Student: An arginine stands out on a target helix whose binding face is otherwise mostly alanine and leucine. The target is a Barstar family protein from Actinomycetota: MSRPERVPGPLRAVLLAVGAAGCTPRVVSGPASKAEFLDAVAEAFAFPPWFGRNYDALADCLADLSWLPGGRFALVWVGWERLRAADPAAFDVLQEILAAAVTADRLAVYLVDDPPG

The starting design is an 88-residue minibinder: LSELERELERYRGPGASPSERVYARIAARILEKIEELIEAGYSVEEVVSAFEILARFSAPRELPPSEREAVIERVKAFAREAYEEASQ

How do they meet?

Tutor: That arginine, Arg12, forms a salt bridge with binder Glu46 and lies against binder Tyr42. Along the binder's third helix, Ala50, Ile53, Leu54 and Phe57 cover a largely nonpolar target surface that includes Leu16, Ala17, Ala20 and Tyr110. All structures and outcomes here are computed, not measured, with binding predicted from how a model scores the interface.

Student: What does R29A+A40L+R68M+E81R do for the binder?

Tutor: It is predicted to boost binding and becomes the running best. Ala29 gives up the arginine's hydrogen bond to the backbone of target Ala20, Leu40 only grazes target Arg12 as the alanine did, and positions 68 and 81 stay off the interface. Binder Phe57 gains contact with target Ala17, but no single substitution can take the credit.

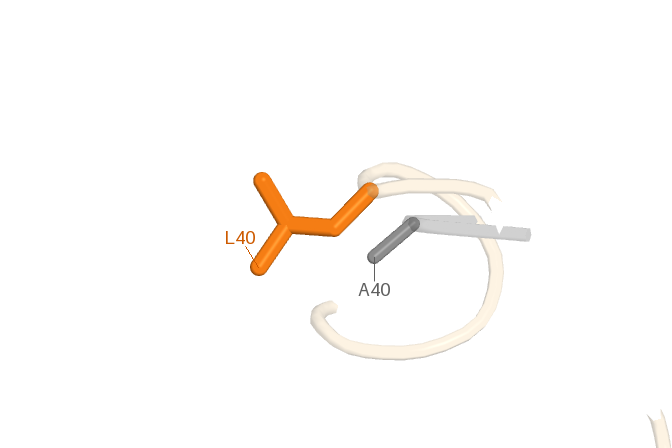
A40L is shown with no target residue near enough to draw; in close-ups, old side chains are gray, new ones orange and target residues blue. Throughout, dashed lines are the polar contacts of just the one model drawn; only those that persist from model to model count as bonds in the text.

Student: And A24G+A29R on top of that?

Tutor: That design ranks lower. Neither position holds a lasting target contact before or after, so the contacts don't explain it. Glycine may loosen the binder's second helix.

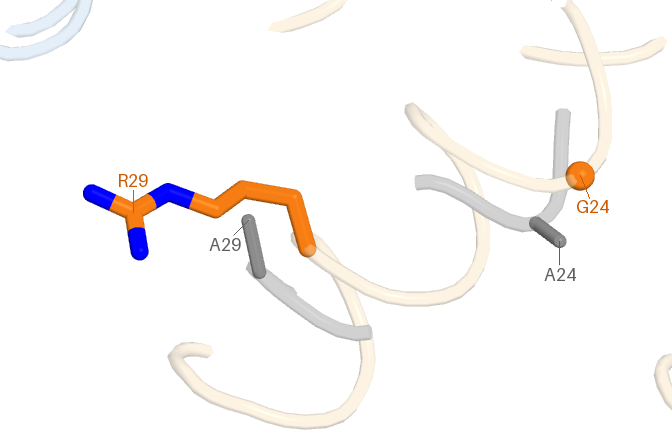
A29R and A24G are shown, with no target residue within drawing range.

Student: How does Y42I+A50V+L54M+F57Y fare?

Tutor: Computed binding goes down sharply, and the binder can no longer be placed reliably. All four original side chains rest on the target, from Arg12 across to Tyr110. Reshaping them together plausibly spoils the fit.

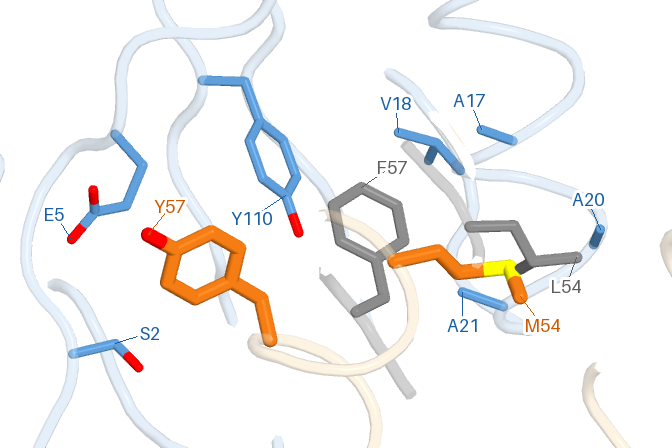
F57Y and L54M appear with target residues including Ala17, Ala20, Ala21 and Tyr110.

Student: What about Y42R+E46R+S49G+E52Q?

Tutor: It ranks far lower, with no dependable binding arrangement. Two arginines arrive near target Arg12, so charge repulsion is a reasonable suspect. Gly49 also lacks the hydroxyl of Ser49, a residue that hydrogen-bonds to the backbone of target Gly9.

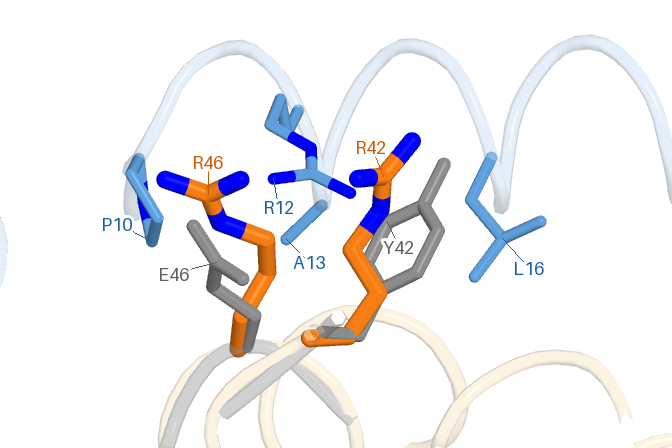
E46R and Y42R are laid onto the earlier pose beside target Pro10, Arg12, Ala13 and Leu16.

Student: What happens with K33N alone?

Tutor: Predicted binding is reduced. Neither lysine nor asparagine at this second-helix position keeps hold of the target, so the contacts offer no reason.

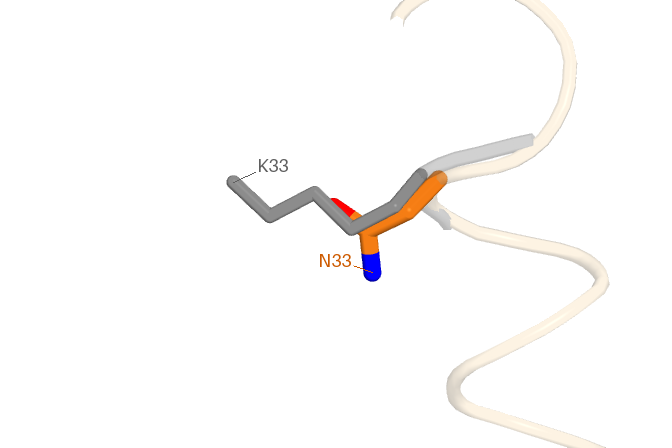
K33N is shown without target residues, none being close enough.

Student: And A50I?

Tutor: It is far inferior by the score, and the binder's placement becomes uncertain. Binder Ala50 nestles against target Ala13 and Leu16. Isoleucine is also nonpolar, so the likely problem is bulk where the two helices come close.

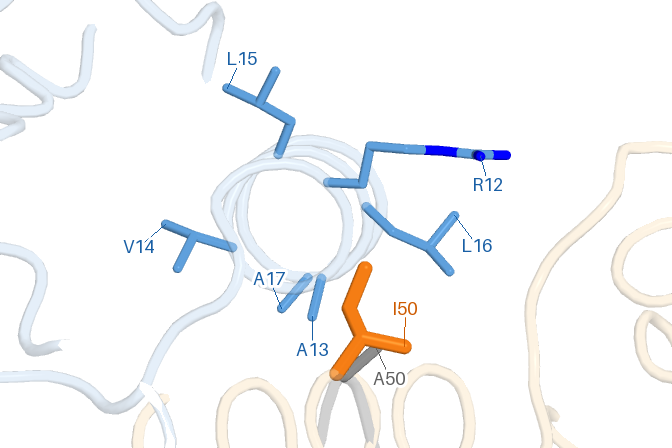
A50I is overlaid on the earlier pose, facing target residues Arg12 through Ala17.

Student: How about A29R+Y42F?

Tutor: The pair is predicted to diminish binding greatly, leaving no trustworthy complex. Ala29 has no stable target contact to lose, while Tyr42 leans on target Arg12 and Leu16. Phenylalanine keeps that ring and drops only the hydroxyl, so the old contacts don't readily explain the fall.

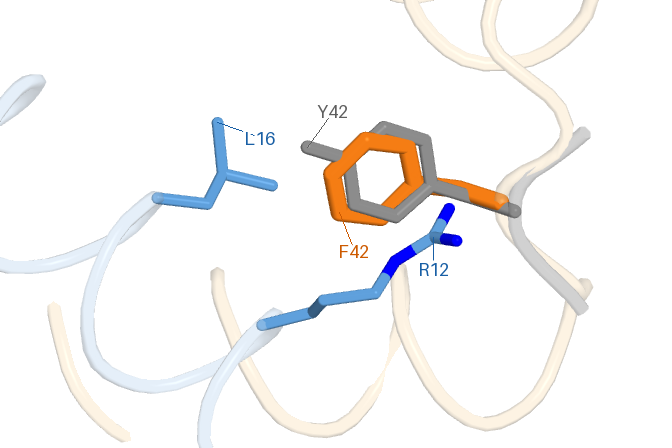
Y42F is shown next to target Arg12 and Leu16.

Student: What comes of G41E+A50V+L54F+F57P?

Tutor: Predicted binding is greatly reduced, with no settled docking. Gly41, in the loop near target Arg12, gains a side chain, and positions 50 and 54 grow against the target helix. Proline removes the ring that meets target Tyr110 and may disrupt the binder's helix. Any of these could contribute.

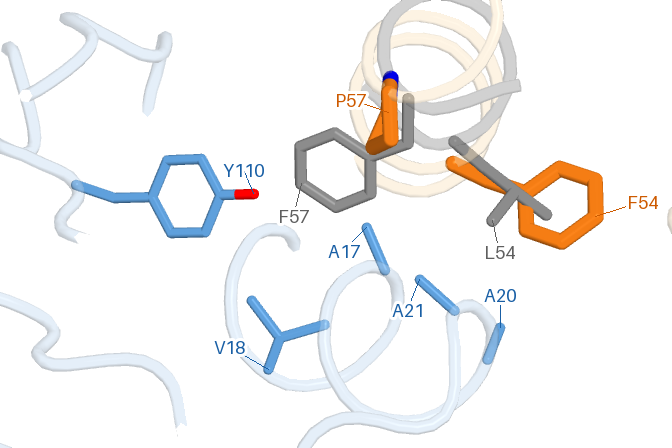
F57P and L54F are placed on the earlier pose near target Ala17, Val18, Ala20, Ala21 and Tyr110.

Student: And L37A+Y42F?

Tutor: This design ranks higher, and both substitutions are carried forward. Phe42 keeps the tyrosine's contacts with target Arg12 and Leu16, while Ala37 only brushes Leu16, where the leucine pressed against it. Binder Phe51 now reaches that same target residue, Lys33 meets target Ala20, and the Gly41 backbone hydrogen-bonds to target Arg12. In exchange, Ser49 loses its bond to target Gly9, and Phe57 leaves target Ala17 and Val18. The smaller residue at 37 may let the binder settle differently, though neither substitution is isolated.

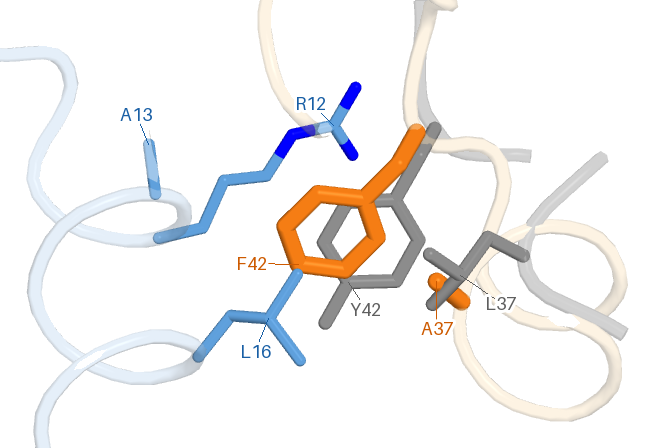
Y42F and L37A appear alongside target Arg12, Ala13 and Leu16.

Student: From there, what does F42L+V47P do?

Tutor: Computed binding goes down steeply, and no clear pose emerges. Leucine takes away the aromatic ring lying on target Arg12 and Leu16. Val47 hardly reaches target Leu16, but proline there could distort the binder's third helix.

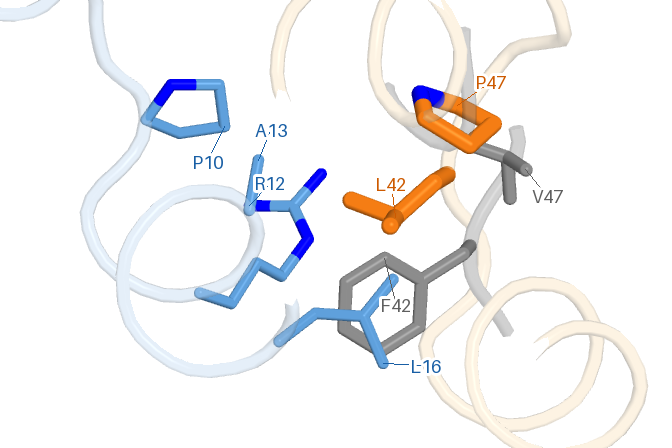
F42L and V47P are drawn with target Pro10, Arg12, Ala13 and Leu16.

Student: What about I53D?

Tutor: It ranks far below the running best. Ile53 fits against target Val7, Pro8 and Ala17, whereas aspartate keeps only Pro8, although binder Ala37 gains contact with target Leu16. A short, charged side chain probably covers this nonpolar patch poorly and pays a price for shedding water.

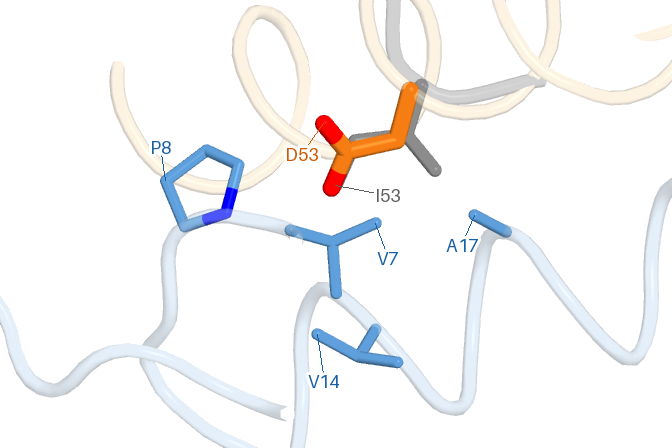
I53D is shown among target Val7, Pro8, Val14 and Ala17.

Student: And A29E+E46A?

Tutor: Predicted binding is much reduced, and the model cannot position the binder with confidence. In the running best, Glu46 rests on target Pro10 and forms a salt bridge with Arg12, which alanine cannot make. That loss is a plausible cause, though the new charge at 29, near target Ala20, may also matter.

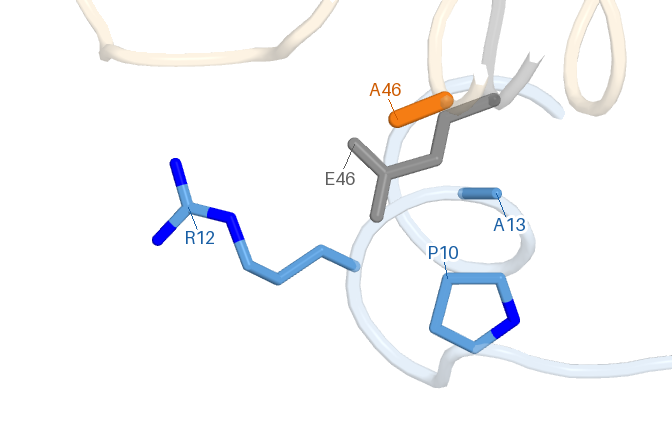
E46A appears beside target Pro10, Arg12 and Ala13.

Student: How does A50D do?

Tutor: It is predicted to diminish binding severely, with no reliable pose. Ala50 is now enclosed by target Ala13, Leu16 and Ala17. As with isoleucine, there seems to be too little room, and aspartate would also bury a charge.

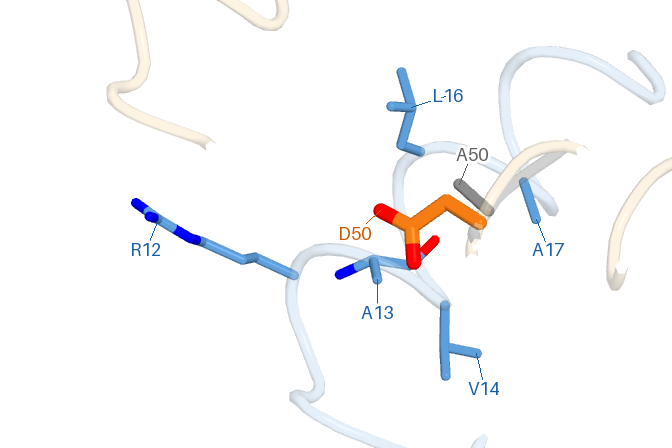
A50D is superimposed on the earlier pose, with target residues including Ala13, Leu16 and Ala17.

Student: What of A37L+F42R+L54I+P60E?

Tutor: That design is far inferior by the score, and its docking is unresolved. Arg42 puts a positive charge where the ring met target Arg12, and Leu37 restores bulk beside target Leu16. Ile54 changes the shape facing target Ala20 and Ala21, while Pro60 has no persistent contact to lose. Their effects can't be separated.

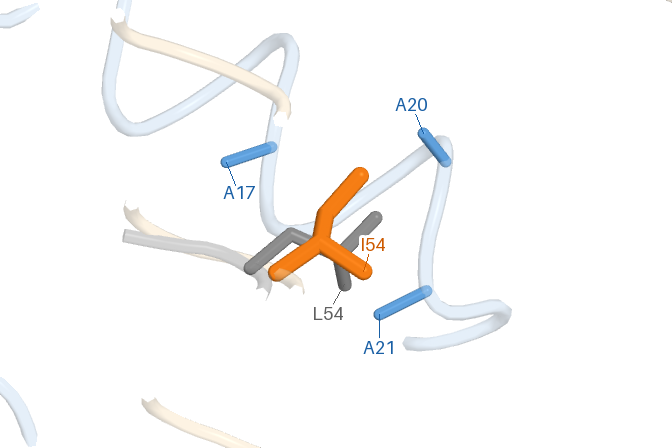
L54I is shown opposite target Ala17, Ala20 and Ala21.

Student: And L40E+L54F?

Tutor: Computed binding goes down a long way. Glu40 merely skims target Arg12, as leucine did. Phe54 keeps the contacts with target Ala20 and Ala21 and adds Ala17, so lost contacts don't explain the result. The ring may be too bulky for a close fit, but the glutamate could share the blame.

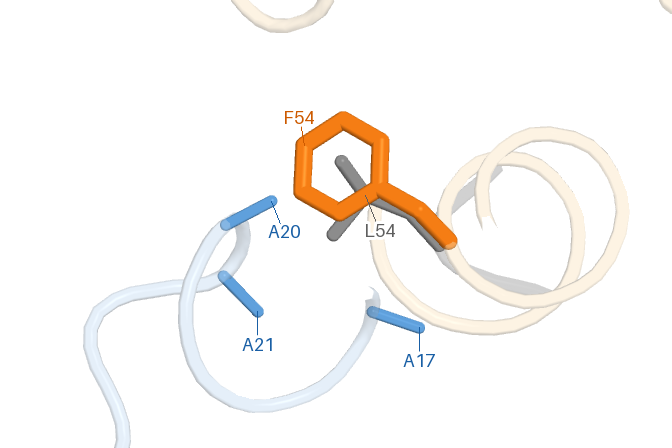
L54F is drawn with target Ala17, Ala20 and Ala21.

Student: What does K33N do on the current running best?

Tutor: Predicted binding is improved, and the substitution is kept. Asn33 lies against target Ala20 just as Lys33 did, and binder Ala37 now sits against target Leu16. The same substitution ranked lower when position 33 was off the interface. Now that it touches the target, a shorter side chain may allow a snugger approach.

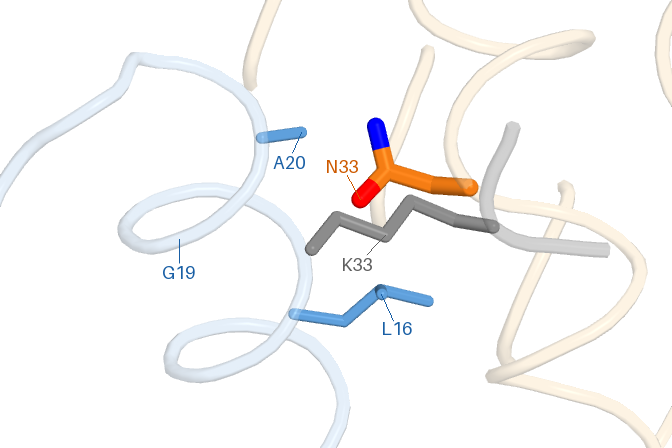
K33N appears near target Leu16, Gly19 and Ala20.

Student: How about V47M+A50F+L54F+F57Q?

Tutor: It ranks far lower and yields no convincing complex. Positions 47, 50 and 54 all grow toward the target helix, and glutamine replaces the ring lying on target Glu5, Val7 and Tyr110. Crowding at 50 would fit the earlier single substitutions, though it isn't isolated here.

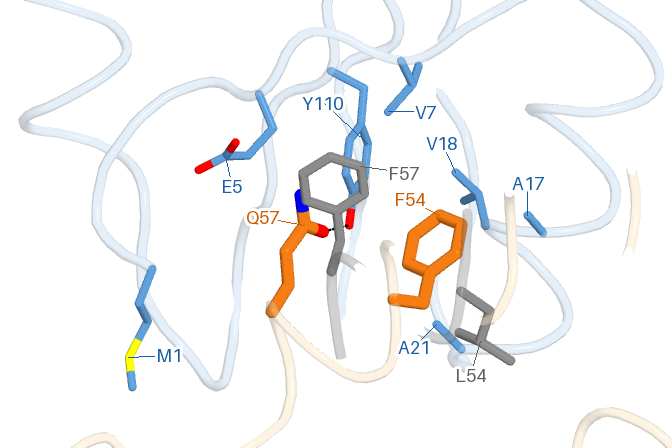
F57Q and L54F are shown with target residues including Glu5, Val7, Ala17, Ala21 and Tyr110.

Student: Which design is best overall?

Tutor: The one carrying R29A+K33N+L37A+A40L+Y42F+R68M+E81R, which ranks far higher than the start and has a confidently predicted interface: LSELERELERYRGPGASPSERVYARIAAAILENIEEAIELGFSVEEVVSAFEILARFSAPRELPPSEMEAVIERVKAFARRAYEEASQ

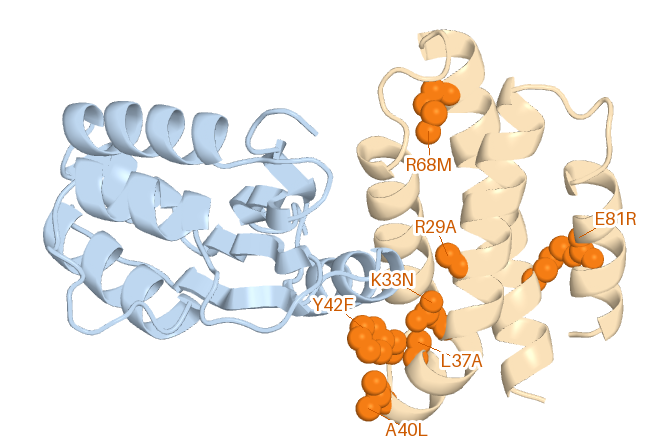
The final complex shows the target in pale blue and the binder in pale orange, with side chains that differ from the start as orange spheres.

Student: So what does this target want from a binder?

Tutor: The predictions favor a close nonpolar fit along its alanine-rich helix, with polar partners for its Arg12. On the binder, that means an acidic Glu46 for the salt bridge, the Gly41 backbone for a hydrogen bond, and an aromatic ring at 42 across target Arg12 and Leu16.

Single substitutions give the clearest support to a tiny Ala50 and a nonpolar Ile53. The best design also sets Phe51 on target Leu16 and Ala20, Leu54 on target Ala20 and Ala21, and Phe57 on target Val7 and Tyr110. Compact Ala37 and Asn33 suit this arrangement, though Ala37 is never tested alone and the benefit of Asn33 depends on context.

The predictions disfavor bulk or charge at 50 and aspartate at 53. On the weaker evidence of combined substitutions, they also argue against positive charges facing target Arg12, prolines in the third helix, and replacing Leu54.